# Fitting a minibinder to an SCP2 domain

How can a small helical protein grip a surface where oily side chains lie beside positive charges and exposed backbone? Covering the oily parts is favorable, but burying a polar group without a partner carries a cost. The target here is an SCP2 domain-containing protein from Alphaproteobacteria.

Target sequence: MALQDIAARLRKELETKTFSGSLKFDCGASGLIVLADGTATTEDRDADCTLRLTEDNLSNLLKGKLNPMTALVTGKIKLSGNPAVAMGLAKLLG

Starting minibinder, 71 residues: SEEERLLKMDAKDLKKMPHEDKMSKGAAILEALKKRGDESKAKKLLKEVEELDEDPNFVELMRYLVEEFFN

This is the structural model for those sequences.
Amino acid sequence: MALQDIAARLRKELETKTFSGSLKFDCGASGLIVLADGTATTEDRDADCTLRLTEDNLSNLLKGKLNPMTALVTGKIKLSGNPAVAMGLAKLLG
Amino acid sequence: SEEERLLKMDAKDLKKMPHEDKMSKGAAILEALKKRGDESKAKKLLKEVEELDEDPNFVELMRYLVEEFFN
Repeated sequence: MALQDIAARLRKELETKTFSGSLKFDCGASGLIVLADGTATTEDRDADCTLRLTEDNLSNLLKGKLNPMTALVTGKIKLSGNPAVAMGLAKLLG
Repeated sequence: SEEERLLKMDAKDLKKMPHEDKMSKGAAILEALKKRGDESKAKKLLKEVEELDEDPNFVELMRYLVEEFFN
């Protein structure tokens, strides 16, 4: 799933669900997505929490093919900022 | 081994690390302790982190992981 498709899915979820705070998915050279203010954008900004990961790992995370805890402990996801914001992601995608 | 090195790290070692590295390293240490079933050492580490580290996001992550791994 490309970043453009991921952002579109997240915008779709936000049509009927809420997400508190701001969360950045930082995929390096592949780009980024920011969840904030009831939407998902590909423009960079400061966020309460940042998850650094590859685009492939982000795709697998959203497909349910990558366990978030396994990803964190193996270093596939680097977390910075407020971890409670990242935990809200599971409610959005659940 | 990397696991042996992880298990030797304490709250002082973690406090010296940049935020992102500390978050990853703390998670890896707690996972190594989970694999060994050493809840006592995990809770001791958490208490030391709570007392020593001024980073509230790191403390919150460590609390969450101890709860998830051992409860």

All structures and changes in binding come from computation, not measurement.

The binder faces the target with helix 3 (including positions 19 to 31) and helix 5 (including 57 to 69). Each trial mutates the running best, initially the starting design. Residues belong to the binder unless marked as the target's.

## Trial 1

What follows from tyrosine in place of Glu31 and arginine in place of Lys43?

Result: Predicted binding is weaker. Tyr31 rests on target Val73 as glutamate did, and position 43, in helix 4, still lacks a steady contact. The ring gains no new partner, while Met23 loses target Leu79.

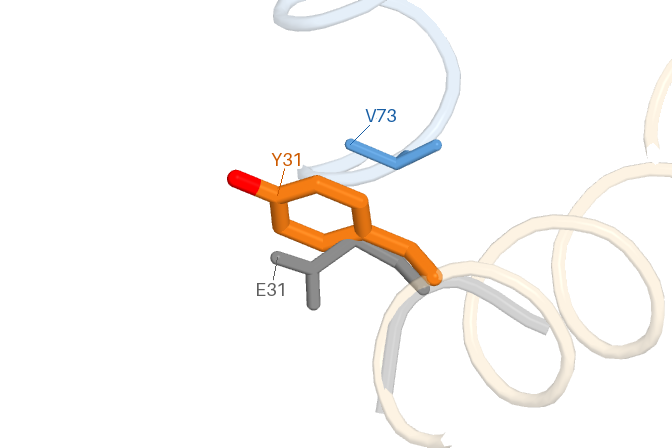
Tyrosine in place of Glu31 near target Val73, with the old side chain gray, the new one orange and target residues blue. Dashes in these pictures mark polar contacts in a single prediction; the text goes by what most predictions agree on, which may be fewer bonds.

## Trial 2

How does the binder fare with aspartate in place of Ser24 and phenylalanine in place of Leu61?

Result: The predicted effect is strongly negative. Asp24 turns a glancing contact with target Lys78 into a salt bridge, and Phe61 keeps target Pro83. However, Ala27 loses target Leu72, suggesting disturbed packing.

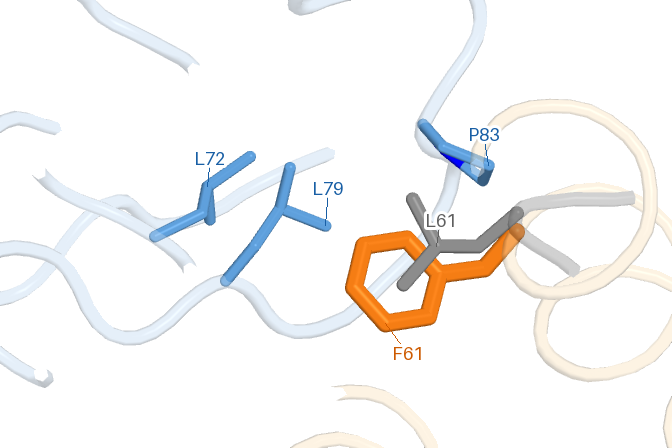
Phenylalanine in place of Leu61, with target Leu72, Leu79 and Pro83.

## Trial 3

What about threonine in place of Ser24 and isoleucine in place of both Val59 and Glu60?

Result: This variant is superior by the score and becomes the running best. Thr24 only brushes the target, and Ile59 has no steady contact. Ile60 replaces a charge against target Pro83 with hydrocarbon, a plausible but unisolated source of the gain.

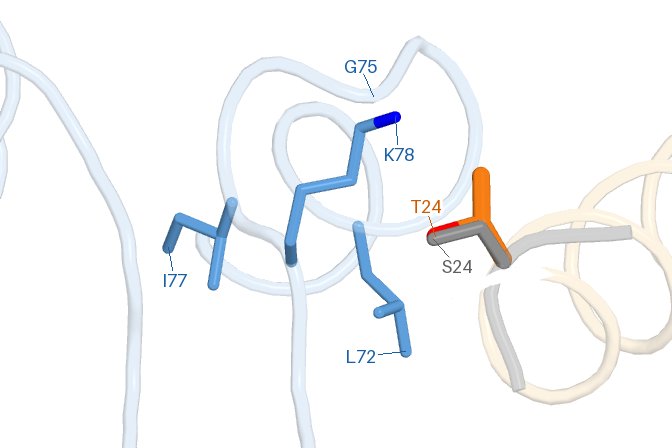
Threonine in place of Ser24, with target Leu72, Gly75, Ile77 and Lys78.

## Trial 4

What comes of aspartate in place of Glu20, glutamine in place of Glu31 and phenylalanine in place of Leu61?

Result: Predicted binding is much weaker. The shorter Asp20 keeps the salt bridge to target Arg52 but loses target Lys78. Gln31 stays on target Val73. Phe61 adds target Leu72, which Ala27 again loses, perhaps through crowding. His19 also loses its hydrogen bond to target Gly81.

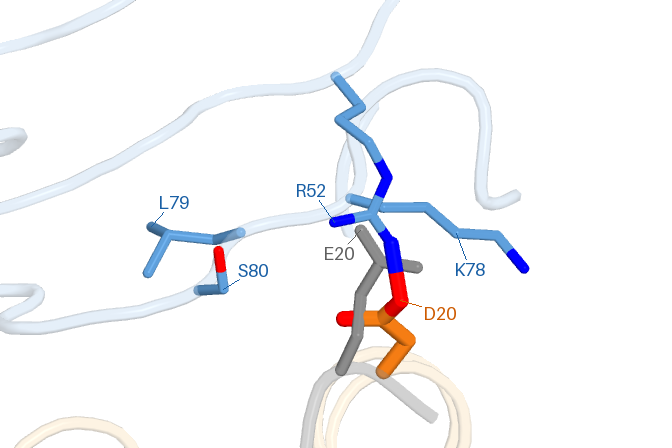
Aspartate in place of Glu20, with target Arg52 and Lys78.

## Trial 5

What happens with lysine in place of Glu20, methionine in place of Ala28 and phenylalanine in place of Glu31?

Result: These mutations are predicted to be highly deleterious, and no reliable complex emerges. Lys20 may be repelled by target Arg52, glutamate's former partner, while the other mutations add bulk near target Val73.

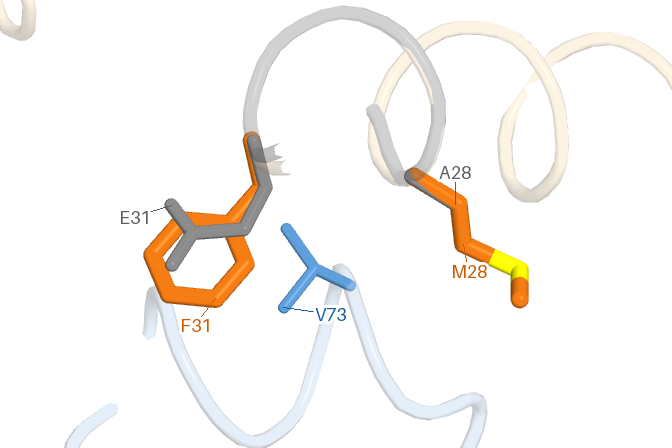
Phenylalanine in place of Glu31 and methionine in place of Ala28, overlaid on the earlier pose near target Val73.

## Trial 6

What follows from valine in place of Glu31 and isoleucine in place of Asn57?

Result: The pair is expected to reduce affinity sharply, leaving the binder's placement uncertain. Asn57 hydrogen-bonds to the backbone of target Gly81, which an isoleucine side chain cannot do. Valine, a poor helix former, may also contribute.

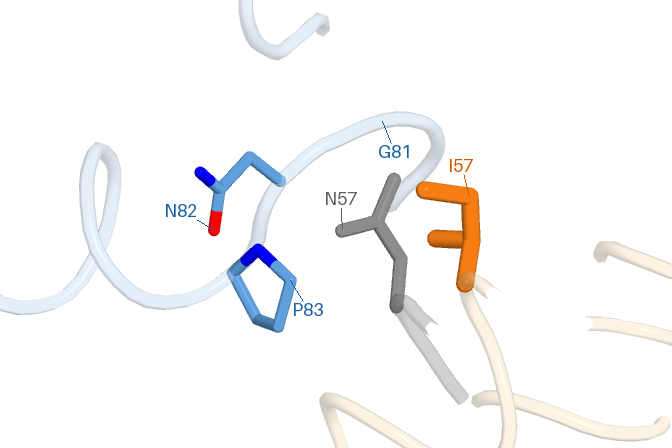
Isoleucine in place of Asn57, with target Gly81, Asn82 and Pro83.

## Trial 7

How about tyrosine in place of Glu20 and histidine in place of Asn57?

Result: The variant is far inferior by the score. His57 preserves the bond to target Gly81. Tyr20 spreads over the target's strands but gives up the salt bridge to target Arg52, and Met23 loses target Leu79. Broader contact apparently does not compensate.

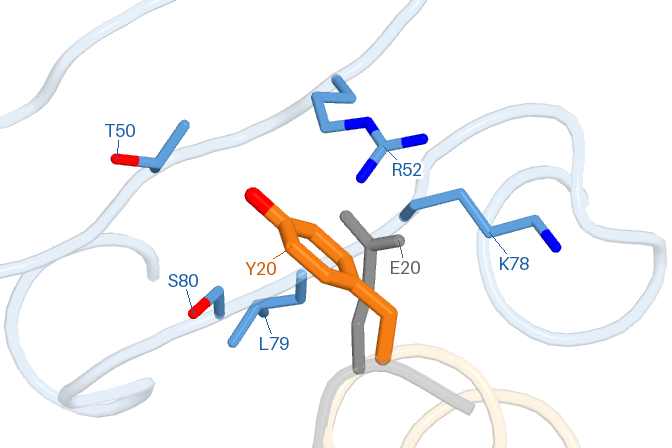
Tyrosine in place of Glu20, with target Arg52, Lys78, Leu79 and Ser80.

## Trial 8

What comes of lysine in place of Asn57, leucine in place of Tyr64 and valine in place of Leu65?

Result: The predicted effect is heavily negative. Lys57 loses target Pro83 and the bond to target Gly81. Leu64 trades target Met69 for Pro83, while Val65 settles against that methionine. The smaller side chains may cover this oily patch less well.

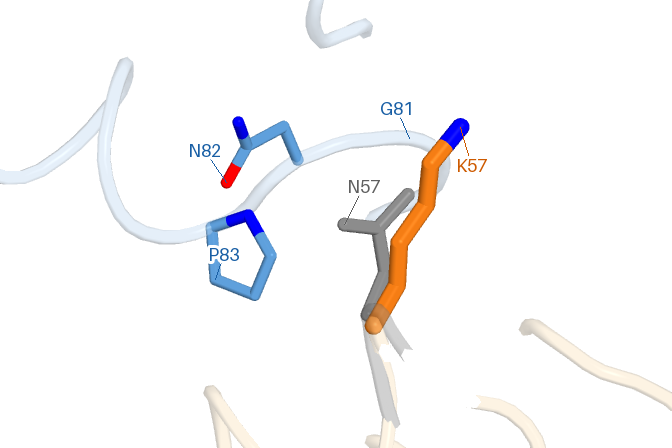
Lysine in place of Asn57, with target Gly81, Asn82 and Pro83.

## Trial 9

What happens with valine in place of Ala28 and glutamine in place of Asn57?

Result: The pair is predicted to be roughly neutral and is not kept. Val28 presses on target Val73, which alanine only grazed. Gln57 keeps asparagine's neighbors without its hydrogen bond. Either the changes offset each other or both matter little.

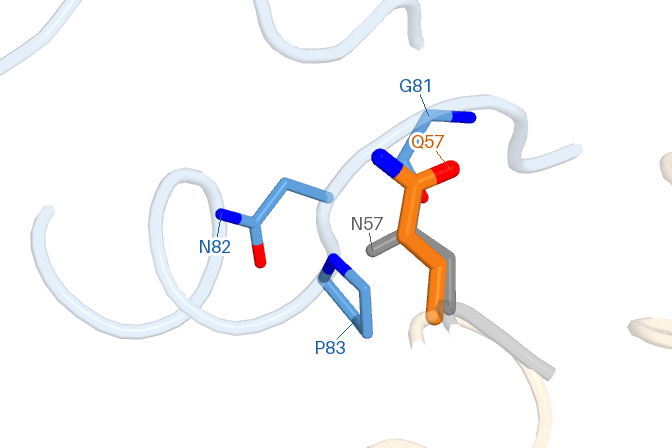
Glutamine in place of Asn57, with target Gly81, Asn82 and Pro83.

## Trial 10

How does the binder fare with glutamine in place of Glu20 and glutamate in place of Leu65?

Result: Predicted binding is far weaker, with no dependable pose. Gln20 lacks the charge that paired with target Arg52, and Glu65 would bring charge beside oily target Met69 and Leu72. Either could be responsible.

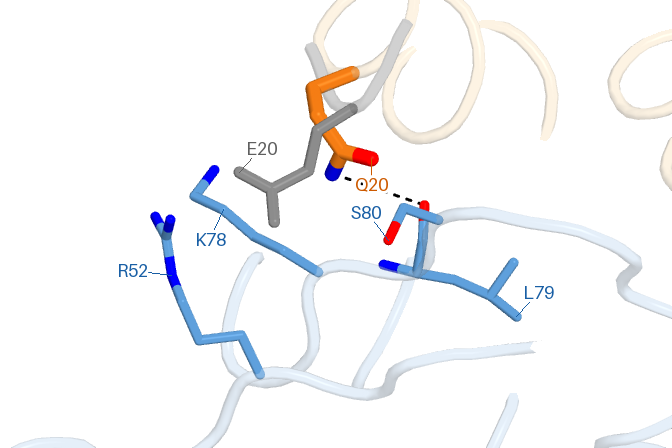
Glutamine in place of Glu20, with target Arg52 and Lys78.

## Trial 11

What about serine in place of Thr24 and arginine in place of Ile60?

Result: The predicted effect is negative, although Ser24 gains a hydrogen bond to the backbone of target Leu72. Arg60 still meets target Pro83, but a charged side chain probably suits that ring less than isoleucine does.

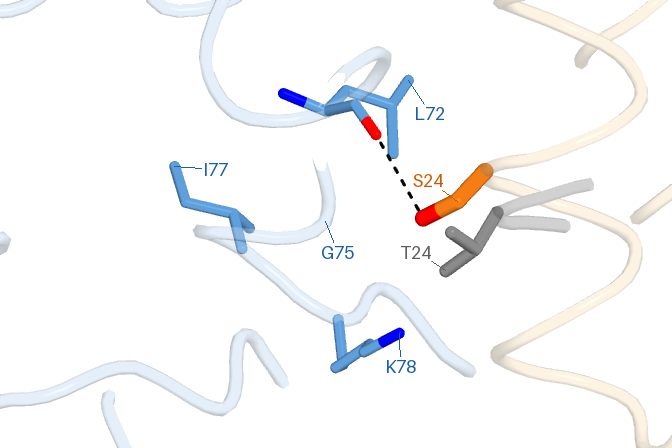
Serine in place of Thr24, with target Leu72, Gly75, Ile77 and Lys78.

## Trial 12

What follows from aspartate in place of Glu31 and phenylalanine in place of Leu65?

Result: The pair is expected to enhance affinity, and both mutations join the running best. Asp31 stays on target Val73. Phe65 lies against target Met69 and Leu72, which leucine scarcely reached, so it plausibly fills a gap. Glu68 also gains that methionine, while Met23 loses target Leu79.

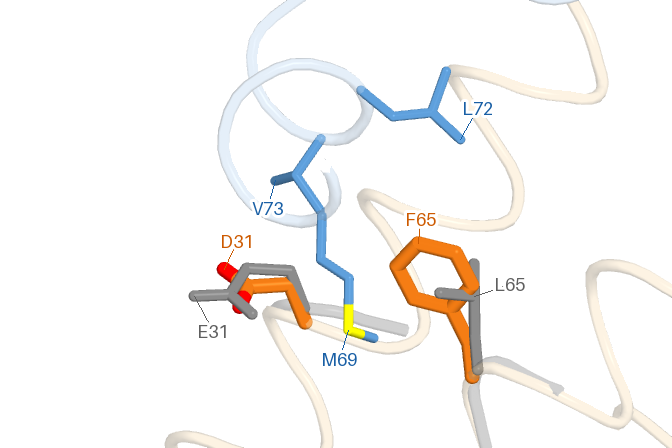
Phenylalanine in place of Leu65 and aspartate in place of Glu31, with target Met69, Leu72 and Val73.

## Trial 13

What comes of isoleucine in place of Thr24 and tyrosine in place of Phe65?

Result: The variant is greatly inferior by the score, and its pose is unresolved. Isoleucine may crowd the region around target Gly75 that threonine skimmed, or tyrosine's hydroxyl may lack a partner beside target Met69 and Leu72.

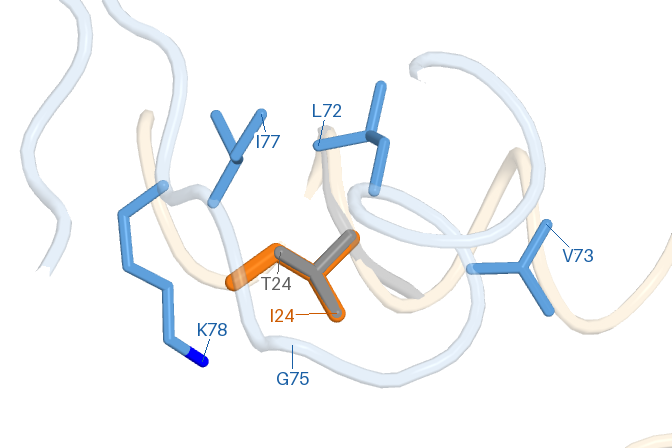
Isoleucine in place of Thr24, overlaid on the earlier pose near target Leu72, Gly75 and Ile77.

## Trial 14

How about alanine in place of Met23 and glutamate in place of Asn57?

Result: This is predicted to be severely deleterious, with no trustworthy arrangement of the chains. Alanine probably leaves a hollow where methionine met target Pro83, and charged Glu57 cannot donate a hydrogen bond to target Gly81.

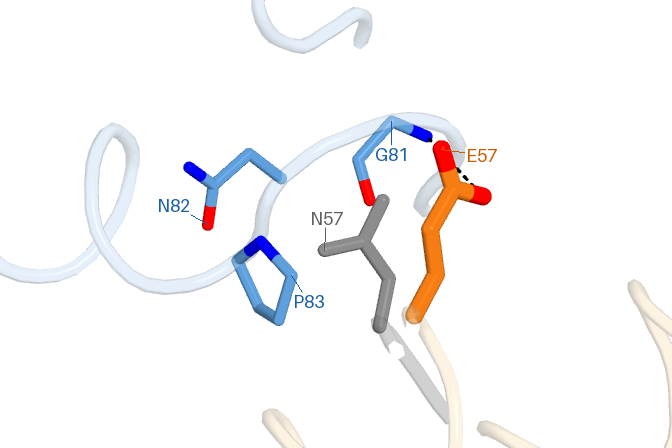
Glutamate in place of Asn57, with target Gly81, Asn82 and Pro83.

## Trial 15

What happens with methionine in place of Glu20 and histidine in place of Phe65?

Result: Predicted binding weakens greatly, and the binder cannot be placed reliably. Methionine cannot form the salt bridge to target Arg52, and histidine is likely too polar for target Met69 and Leu72.

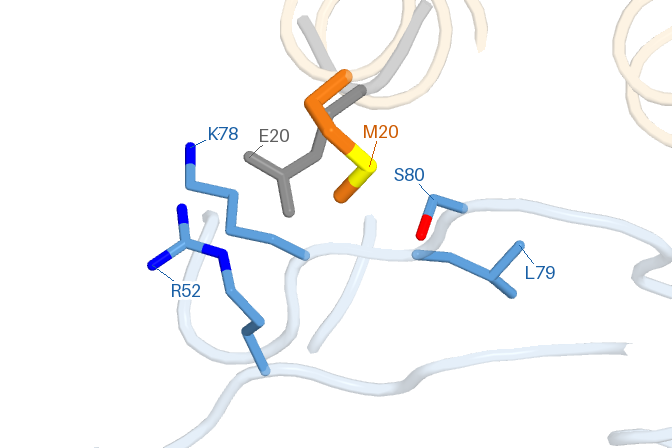
Methionine in place of Glu20, overlaid on the earlier pose near target Arg52 and Lys78.

## Trial 16

What follows from glycine in place of Ala27, lysine in place of Leu61 and asparagine in place of Glu68?

Result: The set is expected to reduce affinity steeply, and the complex is uncertain. Glycine removes a methyl from against target Leu72 and Val73 and may loosen the helix. Lys61 would put charge by target Leu72 and Pro83, while Asn68 shortens a side chain that reached target Met69.

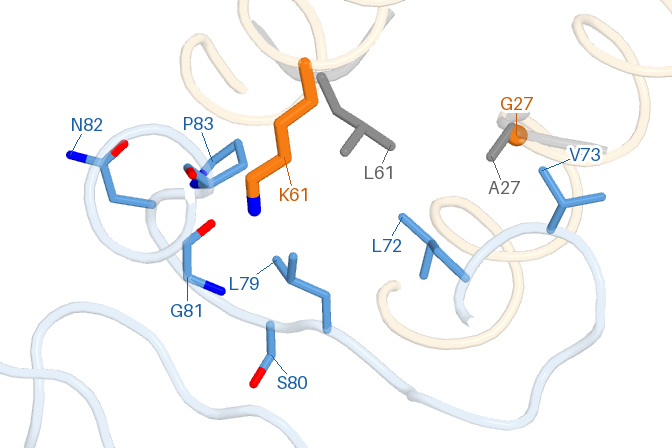
Lysine in place of Leu61 and glycine in place of Ala27, overlaid on the earlier pose near target Leu72, Val73 and Pro83.

## Trial 17

How does the binder fare with glutamine in place of His19 and lysine in place of Glu67?

Result: The pair is predicted to be beneficial and enters the running best. Like histidine, Gln19 touches target Ser80 and hydrogen-bonds to the backbone of target Gly81. Position 67 still has no steady contact. Met23 regains target Leu79, but the contacts do not reveal which mutation helps.

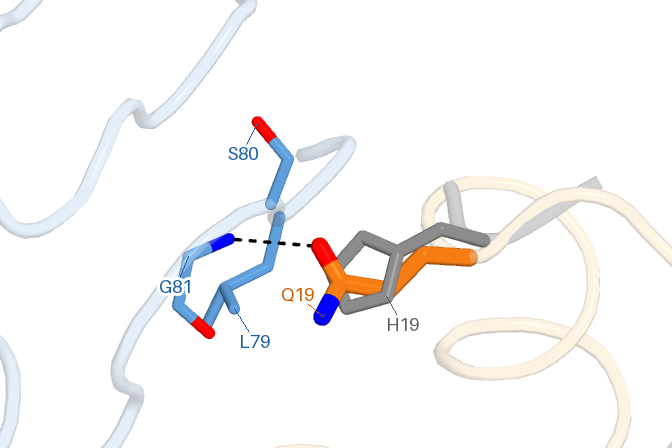
Glutamine in place of His19, with target Leu79, Ser80 and Gly81.

## Trial 18

What about aspartate in place of Glu20, leucine in place of Ala28 and tyrosine in place of Phe69?

Result: The variant is inferior by the score. Asp20 keeps target Arg52 but loses target Lys78, which now pairs with Asp21. Tyr69 stays on target Met69. Leu28 and Phe65 gain target Val73 as Ala27 loses it, and Gln19 leaves target Ser80, suggesting that helix 3 shifts.

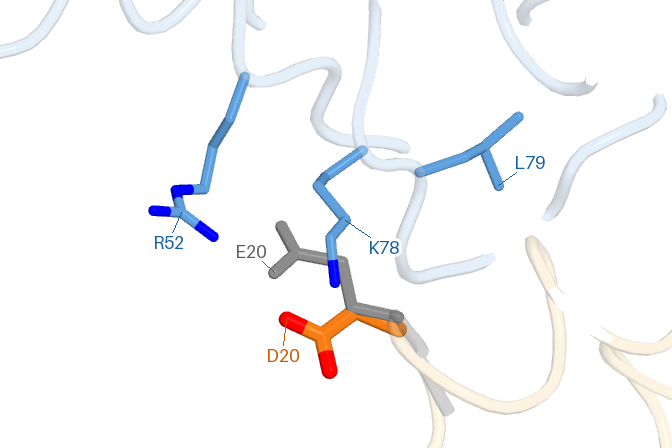
Aspartate in place of Glu20, with target Arg52, Lys78 and Leu79.

## Trial 19

What comes of asparagine in place of Gln19 and tryptophan in place of Ile60?

Result: Predicted binding is weaker. Trp60 extends beyond target Pro83 to Ala84 and Met87. Asn19, however, loses the bond to target Gly81, probably because it is too short, and that may outweigh the wider packing.

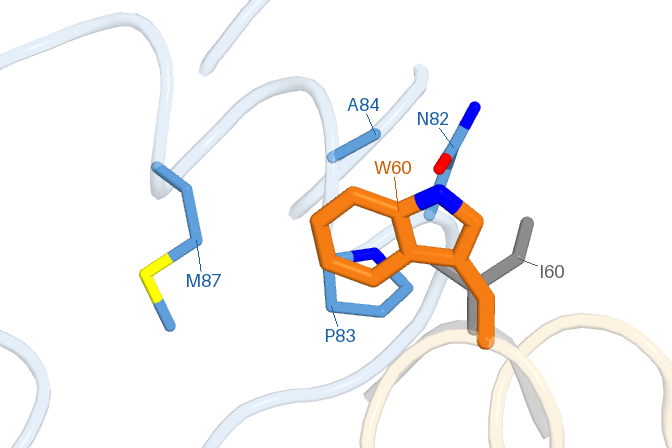
Tryptophan in place of Ile60, with target Pro83, Ala84 and Met87.

## What this target wants

The overall best is the design from trial 17, carrying Gln19, Thr24, Asp31, Ile59, Ile60, Phe65 and Lys67. Its modelled interface is confident, and its predicted binding is much stronger than the starting design's.

Final sequence: SEEERLLKMDAKDLKKMPQEDKMTKGAAILDALKKRGDESKAKKLLKEVEELDEDPNFIILMRYFVKEFFN

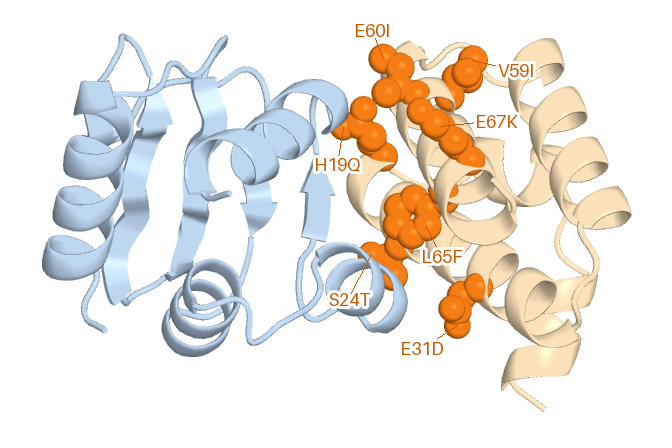
The final complex, with the target pale blue, the binder pale orange and side chains that differ from the start as orange spheres.

Because mutations always come in groups, preferences at single positions remain inferences.

Along the target's polar edge, the predictions favor Glu20, which reaches target Arg52 and Lys78; every variant replacing it fares worse. They also favor uncharged hydrogen-bond donors that reach the backbone of target Gly81, as Gln19 and Asn57 do, though a variant with Gln57 holds level without that bond.

Over the oily patch, they favor fitted nonpolar side chains: Met23 on target Leu79, small Ala27 on target Leu72 and Val73, Ile60 and Leu61 on target Pro83, and aromatic Tyr64, Phe65 and Phe69 around target Met69. Asp31 and Glu68 complete the rim.

The predictions argue against losing the negative charge at 20, placing charge at 57, 60, 61 or 65, and using a polar ring at 65 or an aromatic one at 31 or 61. An added contact is no assurance of stronger predicted binding when existing ones are lost.